Scientist: The target is a CopG family transcriptional regulator from Candidatus Lokiarchaeota archaeon: MVEKEEETQKKRITVGLDDFDHKVVNKMAINRKLSLSEVVRTIVHQWIEYNPDLLKKNYDIDFKEITDELRQESYEISLDKSLKSFEKEIIKELPEFFELVESISTEDLADHFDVDTRVIKRIMFIHGKEIKKQGLNLKLKNNVIYKEMD

The starting binder is a nanobody of 123 residues: QVQLQESGGGLVQAGGSLRLTCALSERDSSIKSLGWFRQPPGKEREFVASLSNRIPWTHYTDSVKGRFTISRDNAENTLYLQMNSLKTEDTAVYYCAAGKRIISIREEYYNYWGQGTQVTVSS

Modelled complex:
């Protein structure tokens, strides 16, 4: 289990398995040192990957259309411009941080605040105005954040 | 849980030198910064120096710049404070601290503390 505030994107469902299937899945999990859910996830993924024609013929499911839908959804998520409270707290600390440090990688800054690097990139790219409101002019180049001179 | 133990304090004449040592009882990958604080007689505890375990960064309070050197021996899991050209104003209880942020100069961001070692600088 991840203890960080990292957001997971996996969707959850609950399924009941008959005794035979449950025993098989459980033995697979033990053999590979995986959780039951990881085994089930792998089985589902493999079946989908190996059955594109069946999915198209019997269910009218086209992998290209699914891929396009996921790209559109990801684009719409990246456009969520709401400022989260934990992001506001990080932004408030940035002026003091950059009085002590000239530059830092996005990975190390994320580690400093104990967040995923996507949080740092989101703050830099989506919430740049909030950073400037703190009197700070930051640039991100080649995965390095640095203070640009006035 | 990591324990910090300072040593090397004592009585020294002004202009002299002293090296403080802070032993960490175990390695803890969540510790990302190490520092020294001090509490002068009748005053609040104040920042002295710190370094990062993750980036090449050190920081000193203005009154000790050029006289004190913070360093780490990772093989021995030990933090040092070399104090040169000591002044009577350096008299204090010195504390070693460890924090989970990559850098910090504020004591609120240090999670583990030693018991302190007395440094007394006589004129």
């Amino acid at each position: 289990m991840v203890e960080k505030e990292e957001e997971t994107q996996k969707k959850r469902i609950t399924v009941g398995l008959d005794d035979f299937d449950h025993k098989v899945v459980n033995k697979m999990a033990i053999n590979r040192k995986l959780s039951l859910s990881e085994v089930v996830r792998t089985i589902v993924h493999q079946w989908i990957e190996y059955n594109p024609d069946l999915l198209k013929k019997n269910y009218d499911i086209d992998f290209k259309e699914i891929t396009d839908e996921l790209r559109q959804e990801s684009y719409e998520i990246s456009l969520d411009k709401s400022l989260k409270s934990f992001e506001k707290e990080i932004i408030k600390e940035l002026p003091e941080f950059f009085e002590l440090v000239e530059s830092i990688s996005t990975e190390d800054l994320a580690d400093h605040f104990d967040v995923d690097t996507r949080v740092i990139k989101r703050i830099m790219f989506i919430h740049g105005k909030e950073i400037k409101k703190q009197g700070l002019n930051l640039k991100l180049k080649n995965n390095v954040i640095y203070k640009e001179m006035d | 849980q990591v324990q910090l133990q300072e040593s090397g304090g004592g009585l020294v004449q002004a202009g002299g030198s002293l090296r403080l040592t802070c032993a960490l009882s175990e390695r803890d990958s969540s510790i990302k910064s190490l520092g020294w604080f001090r509490q002068p007689p009748g005053k609040e505890r104040e920042f002295v120096a710190s370094l990062s375990n993750r980036i090449p960064w050190t920081h000193y309070t203005d009154s000790v710049k050029g006289r004190f050197t913070i360093s780490r021996d990772n093989a021995e899991n030990t933090l040092y404070l070399q104090m040169n050209s000591l002044k009577t104003e350096d008299t204090a209880v010195y504390y070693c601290a460890a924090g989970k942020r990559i850098i910090s100069i504020r004591e609120e961001y240090y999670n583990y503390w030693g018991q302190g070692t007395q440094v007394t600088v006589s004129s």

Which part of the target are we looking at?

Colleague: A mostly helical site. Target residues E93, E96, F97, L100, D108, D111, H112 and F113 lie in helices, I104 in a strand, and V101 and D114 in loops. Both chains are numbered sequentially, with no antibody scheme. All structures and outcomes here come from computation, not experiment. Each variant is compared with the parent sequence, the best design up to that point.

Scientist: Does the binder variant N53L+S104G lose or gain affinity?

Colleague: Neither, in the prediction, so the parent sequence stays. The edits put a hydrophobic leucine in place of a polar asparagine in CDR2 and remove a small hydroxyl side chain from CDR3. Neither the starting binder nor this variant can be placed reliably on the target, so there are no contacts to compare.

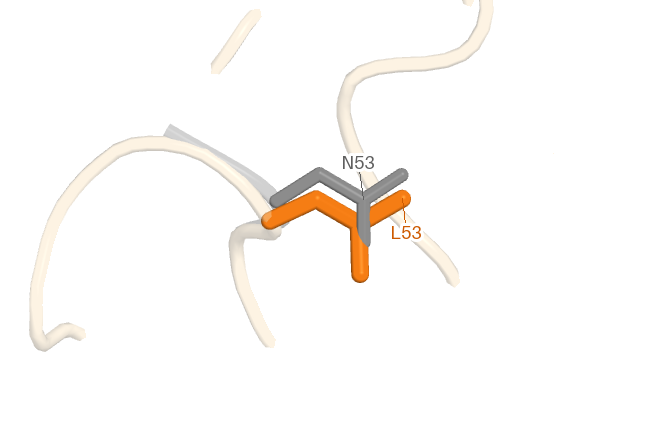
Binder edit N53L, with the old side chain gray and the new one orange; target residues, blue in close-ups, are too distant to be drawn here. Dashes in these pictures mark polar contacts in a single prediction; the text counts only contacts that most of the models share.

Scientist: Characterise the binding outcome of R101Y+I103T.

Colleague: Predicted binding is impaired. CDR3 exchanges a positive charge for an aromatic ring, and a hydrophobic isoleucine for a smaller, polar threonine. With two edits and no dependable pose, I can't divide the blame.

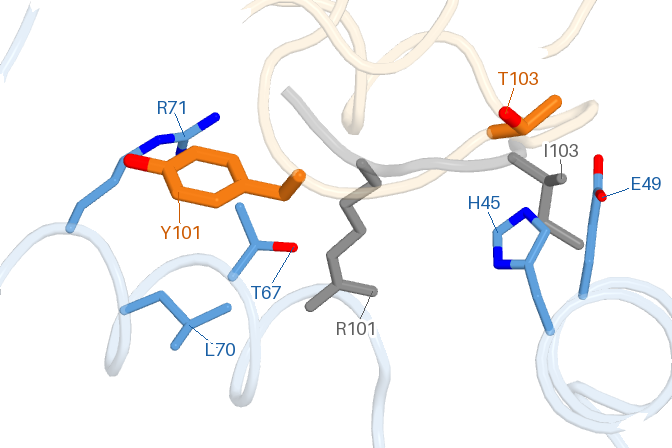
R101Y+I103T, with the old binder laid onto the new pose, beside target H45, E49, T67, L70 and R71.

Scientist: If R101Y alone is made, is the result a stronger or weaker binder?

Colleague: Weaker, as modelled. The pose remains uncertain, but isolating the edit suggests that arginine offers something here that tyrosine lacks, perhaps its charge.

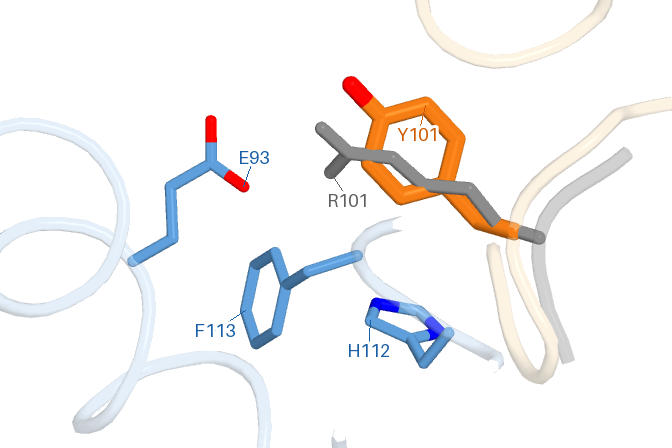
R101Y with target E93, H112 and F113.

Scientist: Say whether I102G raises binding.

Colleague: It doesn't; it lowers predicted binding. Glycine removes a branched hydrophobic side chain from CDR3 and frees the backbone. Either could be costly, though there is no trustworthy pose to tell us which.

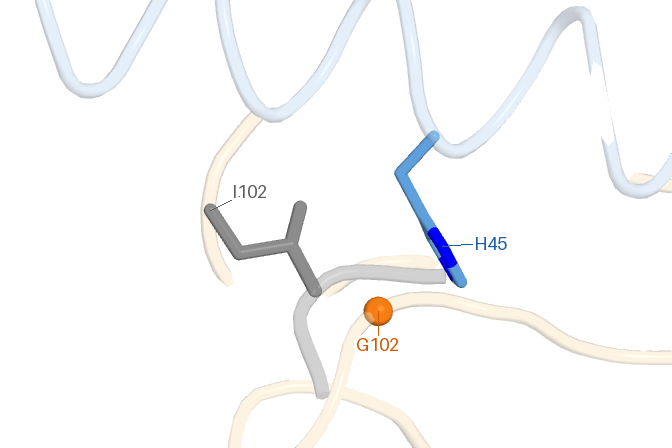
I102G, with the old binder laid onto the new pose, beside target H45.

Scientist: After H59R, does the binder attach better than before?

Colleague: No, it is expected to attach about as before, and the edit isn't kept. A longer, positively charged side chain at this CDR2 position leaves the placement unresolved. Simply adding positive charge appears not to be enough.

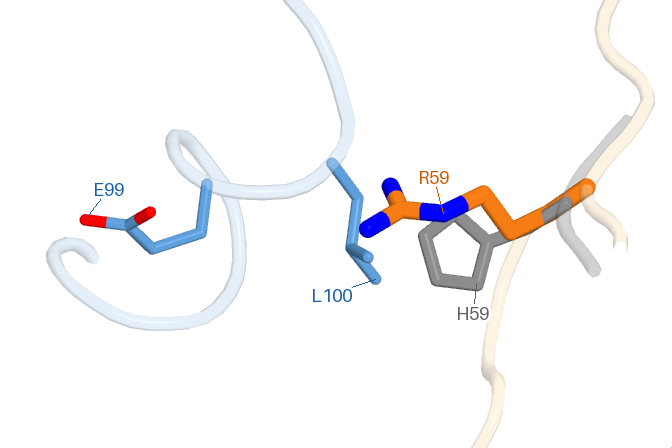
H59R with target E99 and L100.

Scientist: Does H59L+Y109V lose or gain affinity relative to the parent sequence?

Colleague: It loses predicted affinity. Two rings capable of hydrogen bonding, in CDR2 and CDR3 respectively, become aliphatic side chains. The binder still has no settled position, so contacts can't explain the loss.

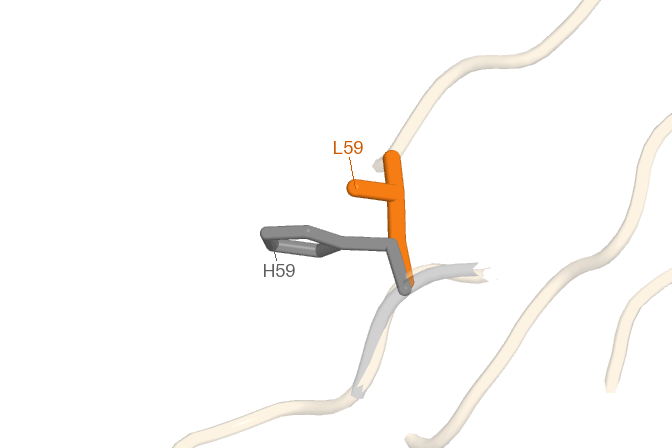
H59L, with the old binder laid onto the new pose and no target residue near enough to draw.

Scientist: How would you characterise binding with W57M?

Colleague: Impaired, according to the prediction. A flexible methionine replaces the broad, rigid indole in CDR2 and lacks its hydrogen bond donor. Those features may matter, but that is an inference from chemistry, with no reliable pose behind it.

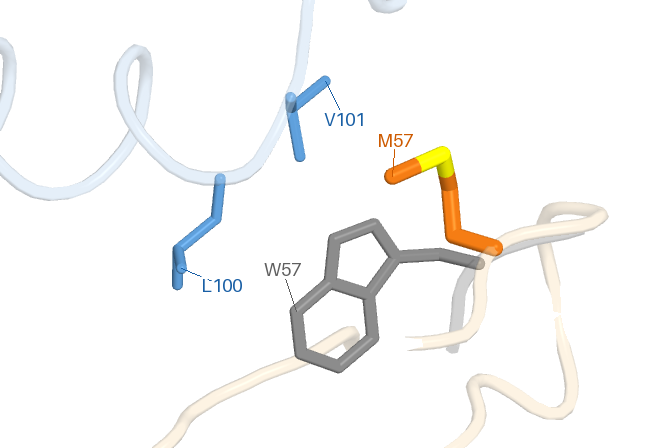
W57M with target L100 and V101.

Scientist: Would you call R106K a stronger or weaker binder?

Colleague: Stronger, as computed, and it becomes the parent sequence. The binder now takes a well-defined position, with K106 in CDR3 forming a salt bridge to target E96. Both side chains are positive, so charge alone doesn't explain the gain. Lysine's compact amine may fit better than arginine's broad guanidinium group.

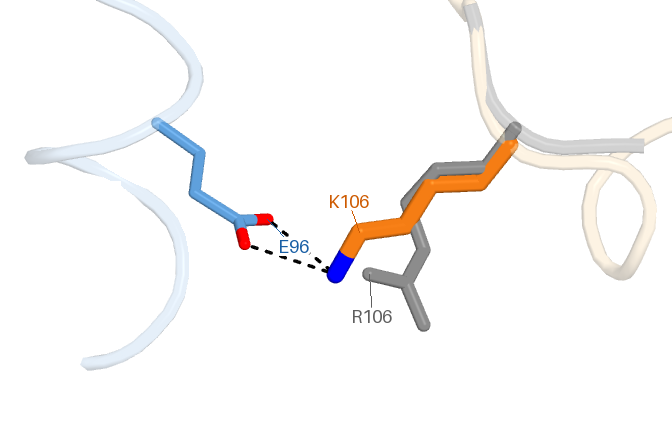
R106K with target E96.

Scientist: Does R101H+K106N raise binding?

Colleague: It doesn't; predicted binding falls sharply. In the parent sequence, binder R101 forms a salt bridge with target E93 and rests against target H112 and F113, while binder K106 pairs with target E96. Histidine and asparagine are shorter and largely or wholly uncharged, and the pose becomes uncertain again. Losing both charge pairs is a plausible cause.

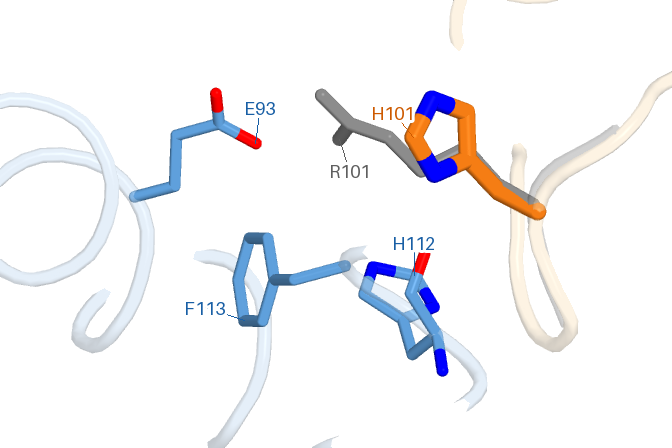
R101H, with the variant laid onto the earlier design's pose, beside target E93, H112 and F113.

Scientist: With Y109R, does the binder attach to the target better?

Colleague: Yes, it is predicted to attach better, and the edit is carried forward alongside R106K. The CDR3 tyrosine only grazes target E93, whereas arginine forms a salt bridge with it. The likely benefit is a positive charge placed where it can reach a carboxylate.

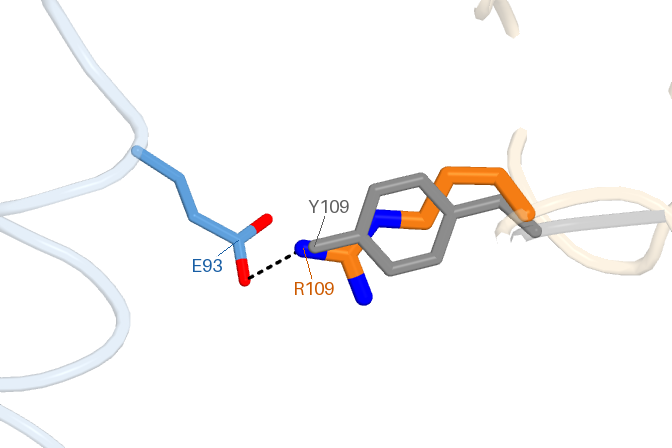
Y109R with target E93.

Scientist: Is affinity lost or gained with R54F+I103V?

Colleague: A great deal is lost in the prediction. Binder R54 in CDR2 makes a salt bridge with target D111, and binder I103 lies against the hydrophobic target residues F97 and L100. Phenylalanine can't pair with the acid, valine has less reach than isoleucine, and the variant has no reliable placement. Either edit, or both, could be responsible.

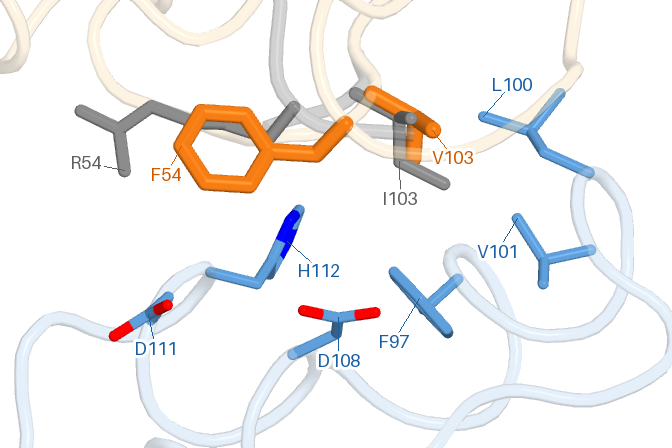
R54F+I103V with target F97, L100, V101, D108, D111 and H112.

Scientist: Characterise the outcome of N53L on its own.

Colleague: Improved binding is predicted, so L53 joins the parent sequence. Neither asparagine nor leucine keeps a steady contact with the target, so the contacts don't explain it. Leucine might help shape CDR2. The earlier N53L+S104G variant makes no clear difference, but it also carries the glycine and lacks K106 and R109, so the benefit may depend on context.

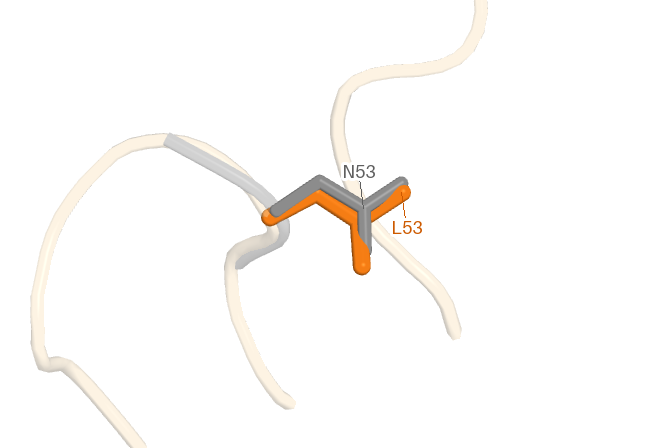
N53L, with no target residue close enough to be shown.

Scientist: If R54K+I102W is made, is the binder stronger or weaker?

Colleague: Much weaker, as modelled, and its pose is no longer dependable. Before the edits, binder R54 pairs with target D111. Binder I102 sits against target D108, D111 and H112, with a backbone hydrogen bond to H112. Tryptophan may be too bulky for that spot, and lysine may keep the charge but miss the geometry. The variant doesn't separate these possibilities.

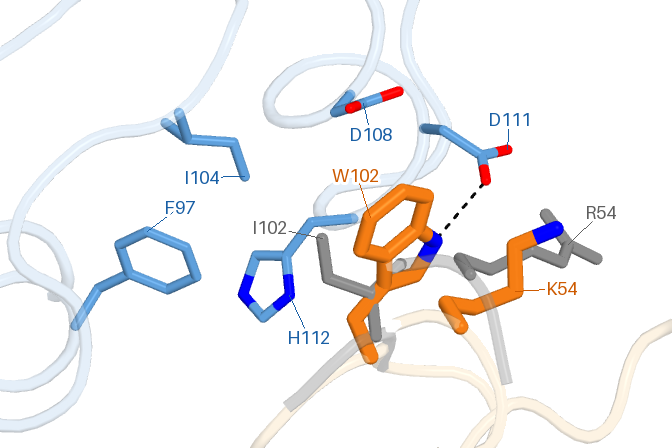
R54K+I102W with target F97, I104, D108, D111 and H112.

Scientist: Say whether R109L raises binding.

Colleague: It doesn't; it greatly lowers computed binding. The salt bridge to target E93 disappears, and leucine finds no lasting contact in its place. Arginine outperforms both tyrosine and leucine here, which suggests that this position needs charge more than hydrophobic bulk.

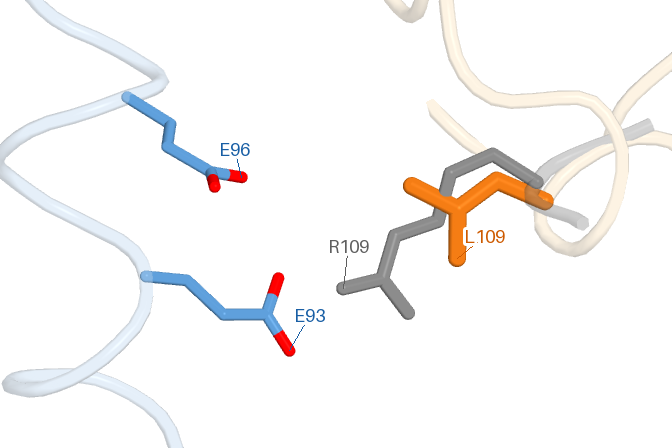
R109L with target E93 and E96.

Scientist: After the reversal K106R, does the binder attach better?

Colleague: No, it is predicted to attach far less well. Both residues lie against target E96 and form a salt bridge with it, so the contacts don't account for the drop. Still, the preference for lysine holds in both directions: even a conservative exchange can matter.

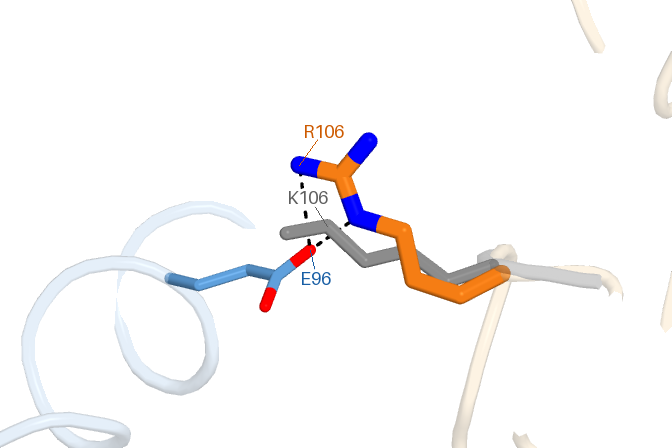
K106R with target E96.

Scientist: Does R101S lose or gain affinity?

Colleague: It loses heavily in predicted affinity. Serine is too short and lacks the charge to reproduce arginine's salt bridge with target E93 and its packing against target H112, and the binder's placement becomes unclear. Together with R101Y, this points to a need for a long, positive side chain.

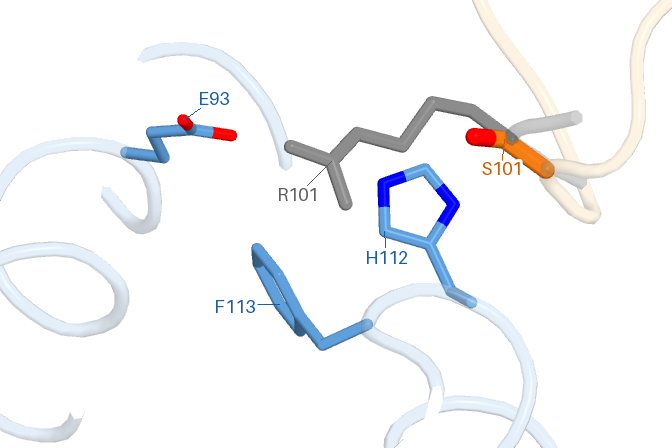
R101S with target E93, H112 and F113.

Scientist: What is the binding outcome of W57F?

Colleague: Modelled binding is impaired. Tryptophan lies against target L100 and donates a hydrogen bond to its backbone. Phenylalanine touches target L100 and V101, and binder H59 also comes to rest on L100, but the hydrogen bond is gone. Methionine can't supply it either, so that bond may be worth more than the added packing.

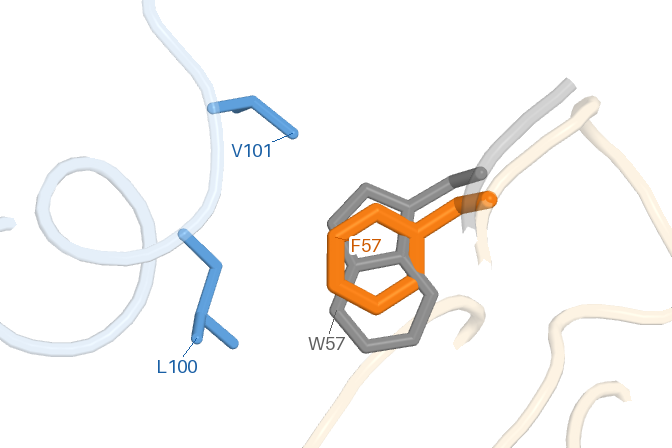
W57F with target L100 and V101.

Scientist: Would S104A+I105S make a stronger or weaker binder?

Colleague: Stronger, by the prediction, and both CDR3 edits are kept. Binder S104 brushes target E96 and L100, while alanine brushes only L100. Binder I105 packs against L100, which the smaller serine scarcely reaches. Elsewhere, binder H59 gains packing against target L100 and binder I103 against target V101, although K106 loses its salt bridge to target E96. The edits may let neighbouring residues settle more closely, but neither can be credited alone.

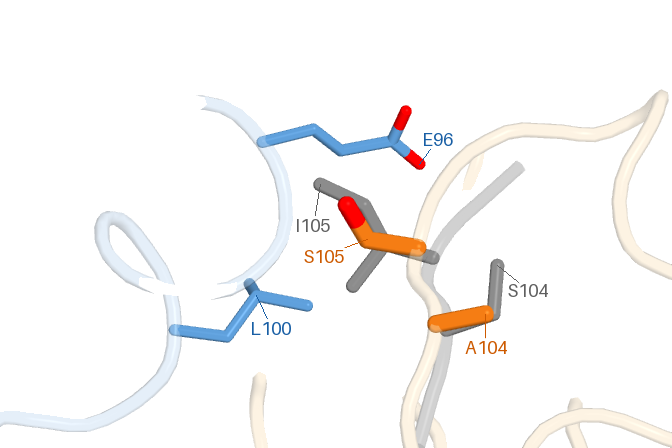
S104A+I105S with target E96 and L100.

Scientist: Which design is best overall?

Colleague: The one carrying N53L+S104A+I105S+R106K+Y109R. It is predicted to bind far better than the start, with a confidently modelled interface. Its sequence is: QVQLQESGGGLVQAGGSLRLTCALSERDSSIKSLGWFRQPPGKEREFVASLSLRIPWTHYTDSVKGRFTISRDNAENTLYLQMNSLKTEDTAVYYCAAGKRIIASKEERYNYWGQGTQVTVSS

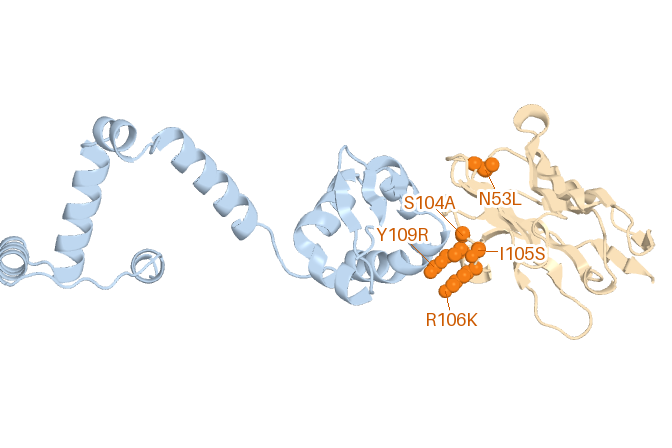
The whole final complex, with the target pale blue, the binder pale orange and the side chains that differ from the start as orange spheres.

Scientist: So what does this target want from a binder?

Colleague: The predictions favor positive side chains that reach its acids, together with close packing on its hydrophobic patch. Binder R101 pairs with target E93 and lies against H112, while binder R109 pairs with target E93 and E96. Single edits support arginine at both positions. Binder R54 pairs with target D111, and K32 in CDR1 with target D111 and D114, though no variant tests either alone. At binder position 106, lysine is favored over arginine, even though it ends up touching target E96 without a salt bridge.

For packing, binder I103 covers target F97, L100 and V101, and binder I102 fits against target D108, D111 and H112. Binder W57 both packs against target L100 and hydrogen bonds to its backbone, with binder H59 also resting on that leucine. Around these, the predictions favor leucine at binder position 53 and the small pair A104 and S105.

They argue against removing the charges at binder positions 101 and 109, restoring arginine at 106, replacing the indole at 57 or reducing 102 to glycine. Changing R54 together with either I102 or I103 also fares badly in the variants tried, so those three are best left as they are.